# Nanobody edits against a ribbon-helix-helix protein

The target is a ribbon-helix-helix domain-containing protein from Alphaproteobacteria.

Target sequence: MLKKHSIIIAGHASSITMEPAFWDELKKISERDGVSINQLVSVIDTDRDGNLSSAIRLFVLNDLKKRLAAD

Starting nanobody, numbered sequentially along the chain: QVQLVETGGGLVQPGGSLRLSCTASGFTFGVREMHWVRQAPGKGLEWLSSIYGIAGYYSYADSVKGRFTISRDNAKNTLYLQMNSLQPDDTAVYFCARSSIGGTGGKLKYWGQGTQVTVSS

Modelled complex:
């Protein structure tokens, strides 16, 4: 199930559509690191290889994998 | 523009220590996953260590675990690698690198020019 979210990228209002499970994890990363959702999405958008929704899902997946693998 | 500059390489005797620095610019430093990678003469690239997130999640290759320590100073936009108990087979060019976020997982997109570390008596 996809939900629409409003964001600001490079000073422009925009929106993305994402499954709540991924969006909720992005929000947890934002709160944990003290970085706004807009900042995280802007960072992800800057050097992404694919569409933004896919890049965010991979970012969330990578965060979980790194936390599990941490020494 | 993303820029990474390694310093602190040099000649050191076996058993010695060295601290490498990597000064970063052109991106939000503390949010990014950063890496140390080395290349010994005539060999491929060897991943050594990564640091991720502001909380400082980190990991090490088995070959350096216990001898090398990754750290960073976000106020100075600087990544460090403390290398202890150095041996001749640690001789290499050492690179700092930053992965692409949300891209080709495991792919390092931005690299410094590298700093030479030579361990020899």

All structures and changes in binding described here come from computation, not from measurement.

## Round 1: I101→V

What happens when I101, in the binder's CDR3, is shortened to valine?

Result: Predicted binding is about the same, and the starting sequence remains the working design. I101 rests against target I44 and F59, whereas valine reaches only I44. The contact with F59 seems to add little from this position.

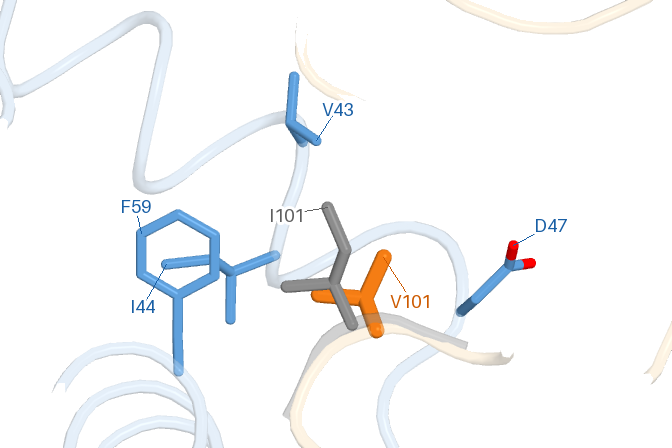
I101→V, with the old side chain in gray, the new one in orange and target V43, I44, D47 and F59 in blue. Here and below, any dashes link polar atoms that lie close in one sampled model; the text follows the consensus of the predictions, so the two can differ.

## Round 2: Y52→H

How does histidine compare with tyrosine at binder position 52, in CDR2?

Result: The edit is predicted to weaken binding, so Y52 stays. Tyrosine hydrogen-bonds to target D63 and lies against D63 and K66. Histidine's shorter ring may not reproduce that fit, but the variant cannot be placed reliably on the target.

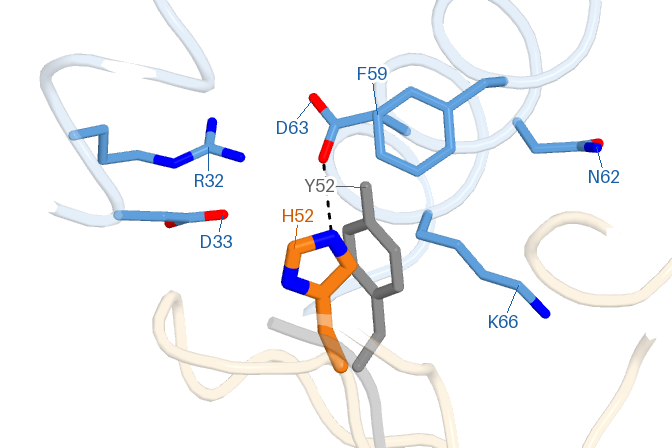
Y52→H beside target F59, N62, D63 and K66.

## Round 3: Y57→K

What does lysine do in place of Y57, also in the binder's CDR2?

Result: Lysine is predicted to weaken binding and is set aside. Y57 sits against target R67 and A70. A positive charge may be a poor neighbour for R67, although the variant's pose is too uncertain to confirm this.

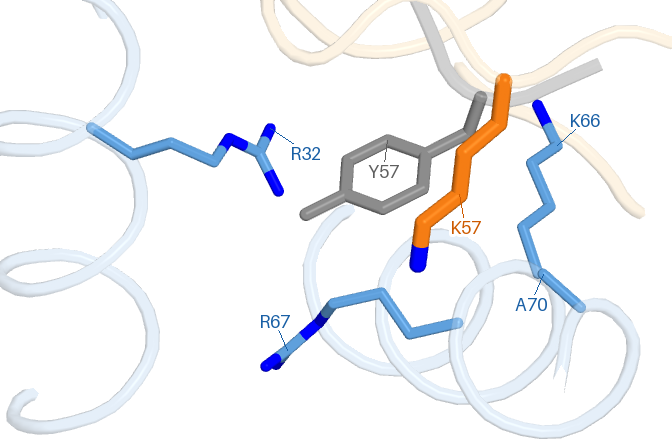
Y57→K with target R32, K66, R67 and A70.

## Round 4: Y52→K

How does the binder fare with lysine at position 52?

Result: This change is predicted to weaken binding, and tyrosine is retained. Lysine could in principle pair with target D63, but it gives up the ring that covers D63 and K66 and brings a like charge toward K66. No dependable pose shows which effect matters.

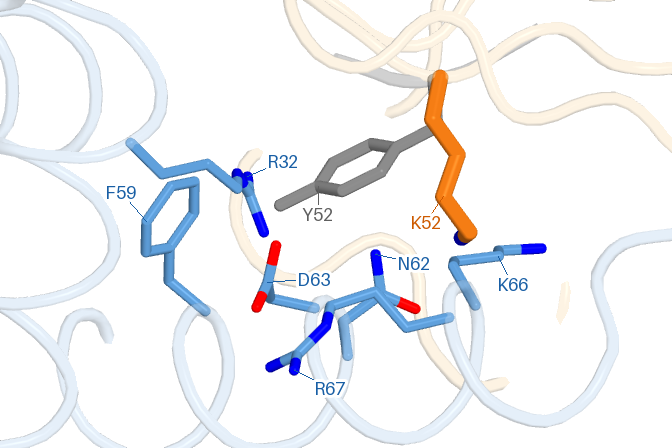
Y52→K laid onto the earlier design's pose, near target D63, K66 and R67.

## Round 5: I54→P

What follows when proline replaces I54 in the binder's CDR2?

Result: Proline is predicted to strengthen binding, and I54→P enters the working design. Both residues touch target D33, and the hydrogen bond from binder E33 to target N62 disappears, so the contacts do not explain the gain. Proline restricts the backbone and may hold the loop in a suitable shape.

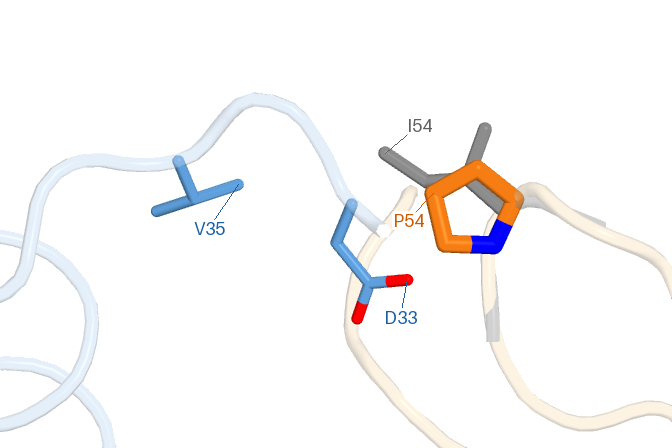
I54→P next to target D33 and V35.

## Round 6: Y52→E

What is the effect of a negatively charged glutamate at binder position 52?

Result: The edit is predicted to weaken binding greatly and is dropped. It removes the tyrosine that hydrogen-bonds to target D63 and leans on K66. Repulsion from D63 is a plausible added cost, though the new contacts cannot be assigned with confidence.

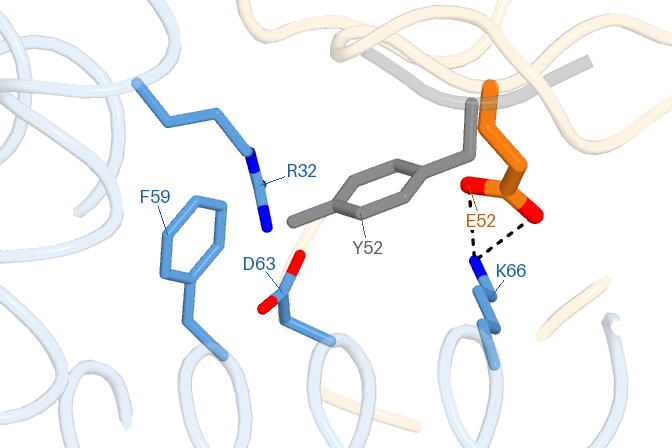
Y52→E among target R32, F59, D63 and K66.

## Round 7: R32→L

What changes when the binder's R32, in CDR1, becomes leucine?

Result: Binding is predicted to stay much as it is, and the working design keeps R32. Arginine forms a salt bridge with target D47, touches V43 and hydrogen-bonds to the V43 backbone. Leucine keeps only the nonpolar contact with V43. The polar bonds may bring little net benefit, perhaps because water competes for the same groups.

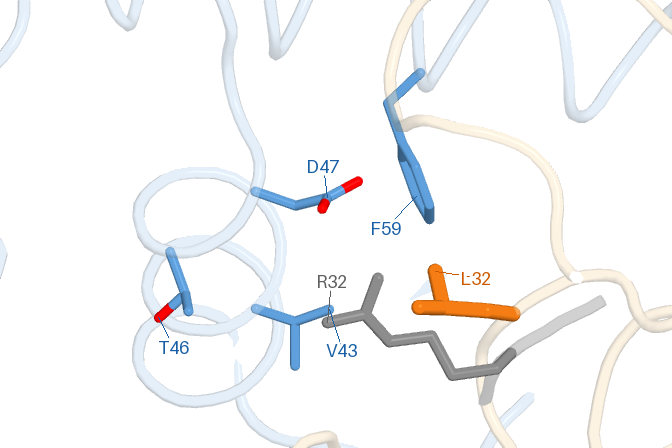
Binder R32→L with target V43, T46, D47 and F59.

## Round 8: P54→L

How does leucine compare with proline at binder position 54?

Result: Leucine is predicted to weaken binding, so P54 remains. Proline contacts target D33, while the leucine variant has no trustworthy pose to compare. The outcome is consistent with loop shape counting for more here than hydrophobic bulk.

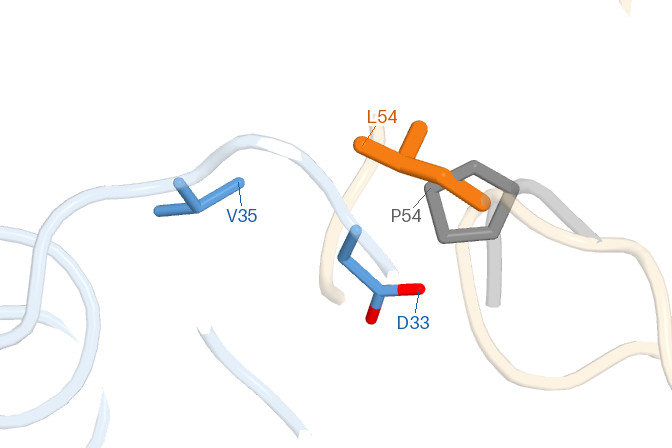
P54→L beside target D33 and V35.

## Round 9: Y52→R

What happens with arginine at binder position 52?

Result: Arginine is predicted to weaken binding sharply, and Y52 is kept. The variant's placement is uncertain, so it is unclear what becomes of the contacts with target D63 and K66. Since histidine and both signs of charge all fare worse, this spot between an acid and a base appears to suit tyrosine's neutral ring and hydroxyl.

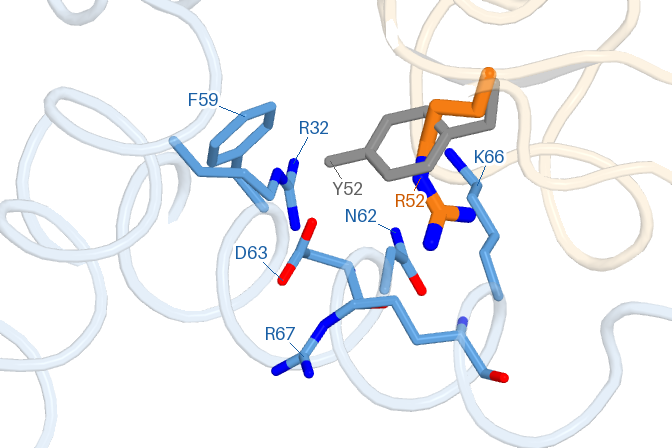
Y52→R overlaid on the earlier design's pose, with target N62, D63, K66 and R67.

## Round 10: K109→Y

What does tyrosine do in place of K109 in the binder's CDR3?

Result: Predicted binding is essentially unchanged, and the edit is not carried forward. Neither side chain makes a lasting contact with the target, which probably explains the tolerance. Binder I101 picks up a contact with target V43, without evident benefit.

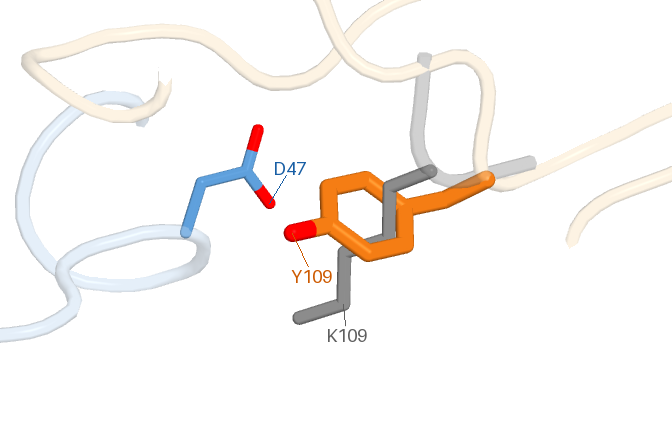
K109→Y shown with target D47.

## Round 11: G102→I

How does the binder respond when G102, in CDR3, becomes isoleucine?

Result: The edit is predicted to strengthen binding greatly and joins P54 in the working design. Glycine only grazes target L58, whereas isoleucine nestles against A55, L58 and F59 on a target helix. Neighbouring binder I101 also gains contact with target V43 and a backbone hydrogen bond to N62. Covering this nonpolar patch likely drives the gain, perhaps helped by a better seated loop.

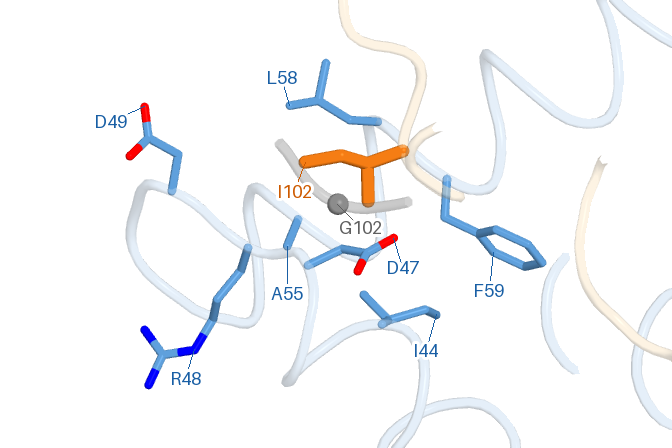
G102→I with target I44, D47, A55, L58 and F59.

## Round 12: I101→M

What comes of placing methionine at binder position 101?

Result: No clear change in binding is predicted, so I101 stays. Methionine preserves the contacts with target V43, D47 and F59 and the backbone hydrogen bonds to D47 and N62, but loses I44. Together with the valine variant, this suggests that the position accepts several hydrophobic shapes.

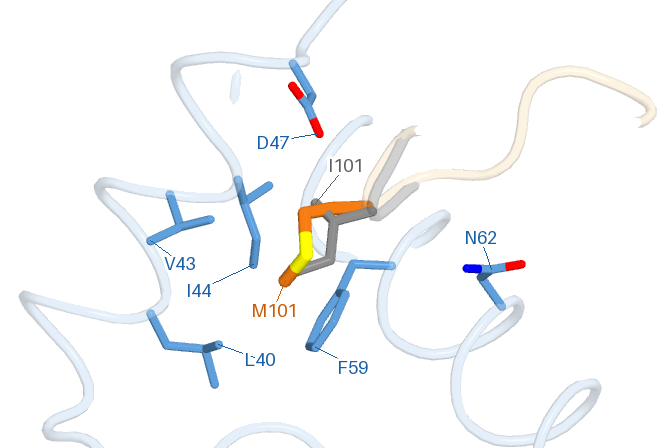
I101→M among target V43, I44, D47, F59 and N62.

## Round 13: I102→T

How does threonine compare with isoleucine at binder position 102?

Result: Threonine is predicted to weaken binding, and the working design retains I102. The smaller side chain still meets target A55 and L58 but no longer reaches F59. It also brings a hydroxyl to a nonpolar surface. Like glycine, it probably leaves too much of the patch uncovered.

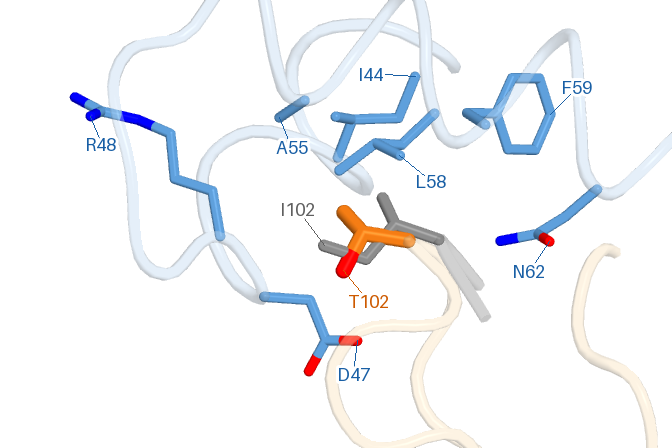
I102→T near target A55, L58 and F59.

## Round 14: T28→M

What happens when T28, in the binder's CDR1, is exchanged for methionine?

Result: This edit is predicted to strengthen binding and is carried forward alongside P54 and I102. Threonine touches only target V43, while methionine extends across V35, Q39 and V43. The broader coverage by a long, flexible, nonpolar chain apparently outweighs a lost contact between binder Y57 and target R32.

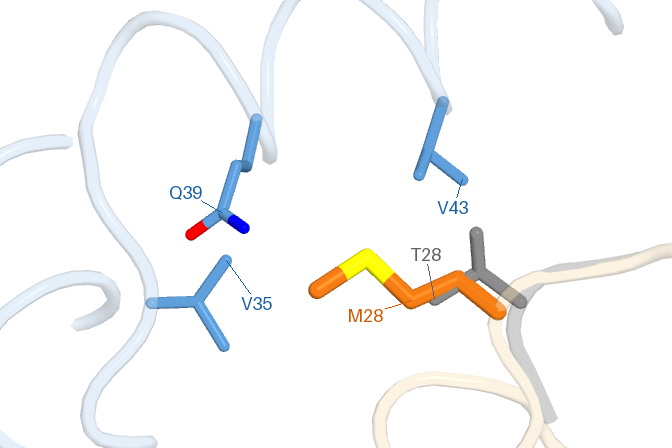
T28→M beside target V35, Q39 and V43.

## Round 15: Y57→L

What is the effect of leucine at binder position 57?

Result: Leucine is predicted to weaken binding severely, so Y57 remains. Its contacts shift from target R67 and A70 to K66 and R67. The backbone hydrogen bonds from binder Y58 and Y60 to target D71 vanish, as does the bond from binder R32 to target T46. With lysine also faring poorly here, the aromatic ring may help align the target's C-terminal end with the binder.

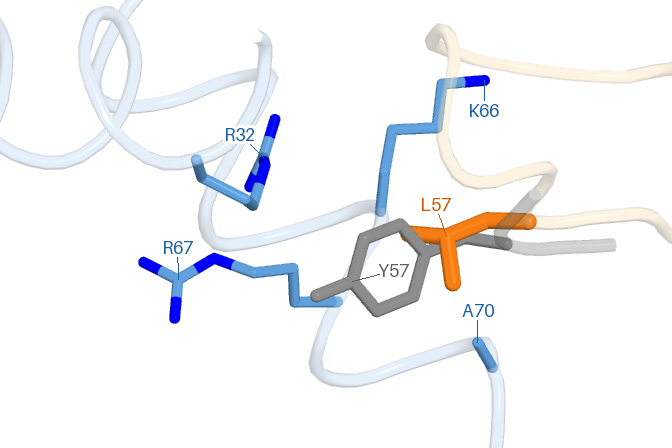
Y57→L with target R32, K66, R67 and A70.

## Round 16: S59→Y

What follows when S59, in the binder's CDR2, is enlarged to tyrosine?

Result: The larger residue is predicted to weaken binding and is not adopted. Serine only brushes target A69, A70 and D71. Tyrosine lies against K66, A69 and A70 and hydrogen-bonds to the K66 backbone, while binder R32 loses its hydrogen bond to target T46. These contacts do not readily explain the decline, though the extra bulk might disturb the fit elsewhere.

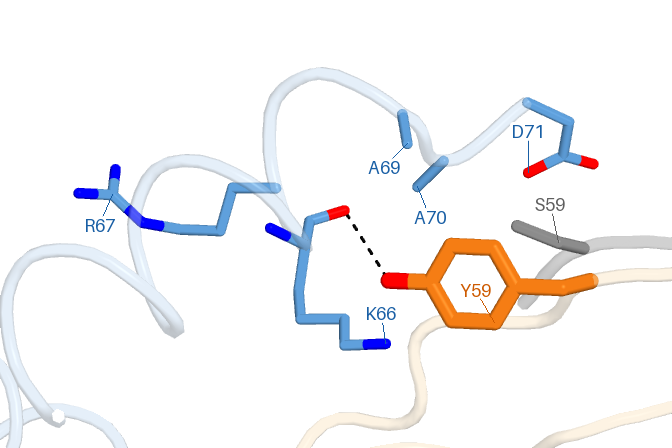
S59→Y near target K66, A69, A70 and D71.

## Round 17: P54→I

With M28 and I102 in place, what happens if binder position 54 returns to isoleucine?

Result: The reversal is predicted to weaken binding, and proline stays. Either residue touches target D33, but with isoleucine, binder V31 loses contact with target V35. Proline now outranks isoleucine in two backgrounds, which supports the inference that it helps by shaping the loop.

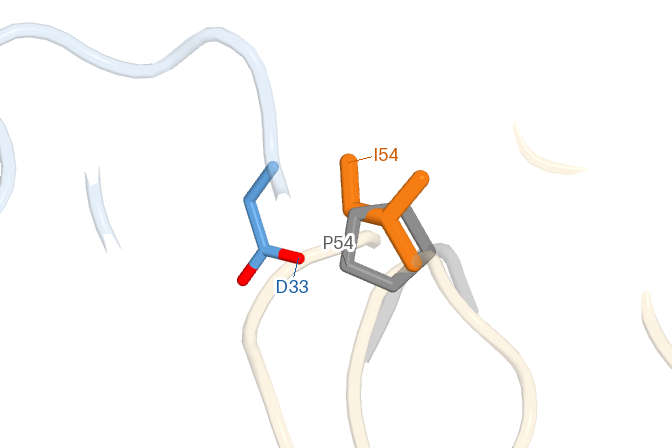
P54→I next to target D33.

## Round 18: Y58→K

How does lysine fare in place of Y58 in the binder's CDR2?

Result: Predicted binding holds about level, and the working design keeps Y58. Both residues form the same backbone-to-backbone hydrogen bond with target D71, and binder Y60 gains a contact with D71. Position 58 appears to act through its main chain, leaving the side chain freer to vary.

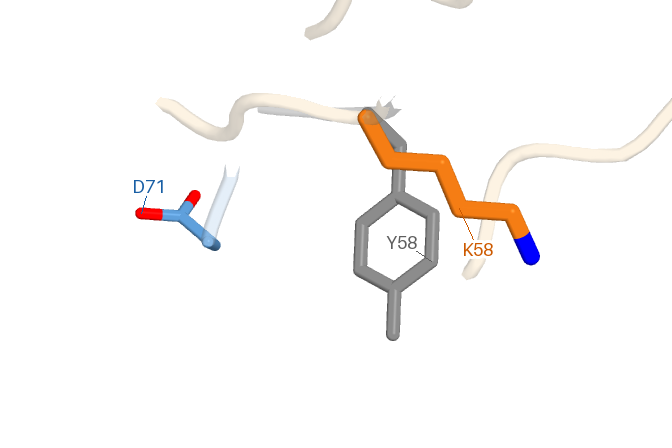
Y58→K shown with target D71.

## Round 19: E33→D

What happens when the binder's E33, in CDR1, is shortened to aspartate?

Result: The edit is predicted to weaken binding greatly, so E33 is retained. Both acids touch target K66 and form a salt bridge with it. Elsewhere, however, binder M28 loses target V35 and V43, and binder R32 loses its hydrogen bond to T46. Maintaining the bridge with a shorter side chain may pull CDR1 away from its other partners.

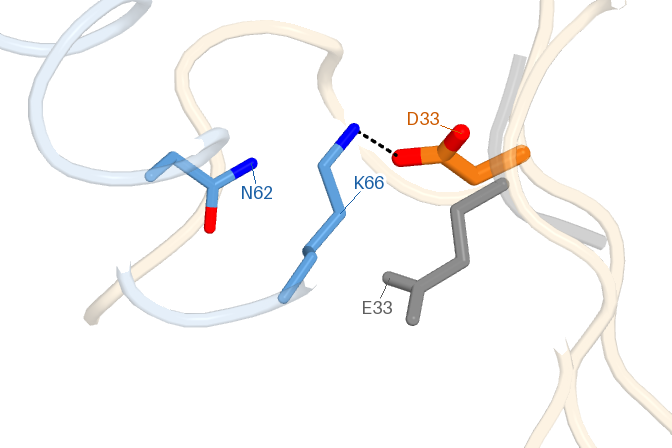
Binder E33→D beside target N62 and K66.

## The final design

The best design of the series carries T28→M + I54→P + G102→I and is predicted to bind far more strongly than the starting nanobody.

Final sequence: QVQLVETGGGLVQPGGSLRLSCTASGFMFGVREMHWVRQAPGKGLEWLSSIYGPAGYYSYADSVKGRFTISRDNAKNTLYLQMNSLQPDDTAVYFCARSSIIGTGGKLKYWGQGTQVTVSS

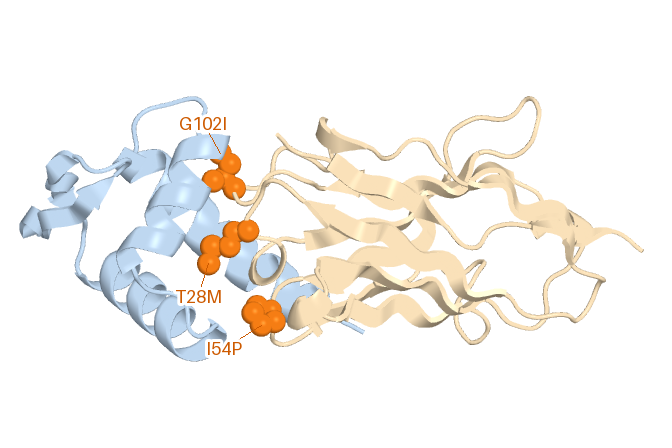
The whole final complex, with the target in pale blue, the binder in pale orange and the side chains that differ from the start as orange spheres.

## What this target wants from a binder

The predictions favor nonpolar side chains long enough to cover the target's hydrophobic surfaces. Binder I102, against target A55, L58 and F59, gives the largest single gain, and binder M28 adds coverage of target V35, Q39 and V43. Binder I101 also lies in the interface, but valine or methionine serves about as well.

In CDR2, the favored residues are rings. Binder Y52 fits target D63 and K66, binder Y57 meets R67 and A70, and P54 probably sets the loop's shape near target D33. The backbones of binder Y58 and Y60 hold target D71.

Among the charged positions, binder E33 appears to need glutamate's full reach to target K66, whereas binder R32 can give up its salt bridge at little predicted cost. Binder R98 and K65 pair with target D47 and D71 respectively, but no edit tests their importance.

The predictions argue against histidine or charged residues at binder position 52, lysine or leucine at 57, leucine or isoleucine at 54, glycine or threonine at 102, tyrosine at 59 and aspartate at 33. They favor judging each edit across the whole interface, since a side chain can keep or add contacts of its own while others are lost.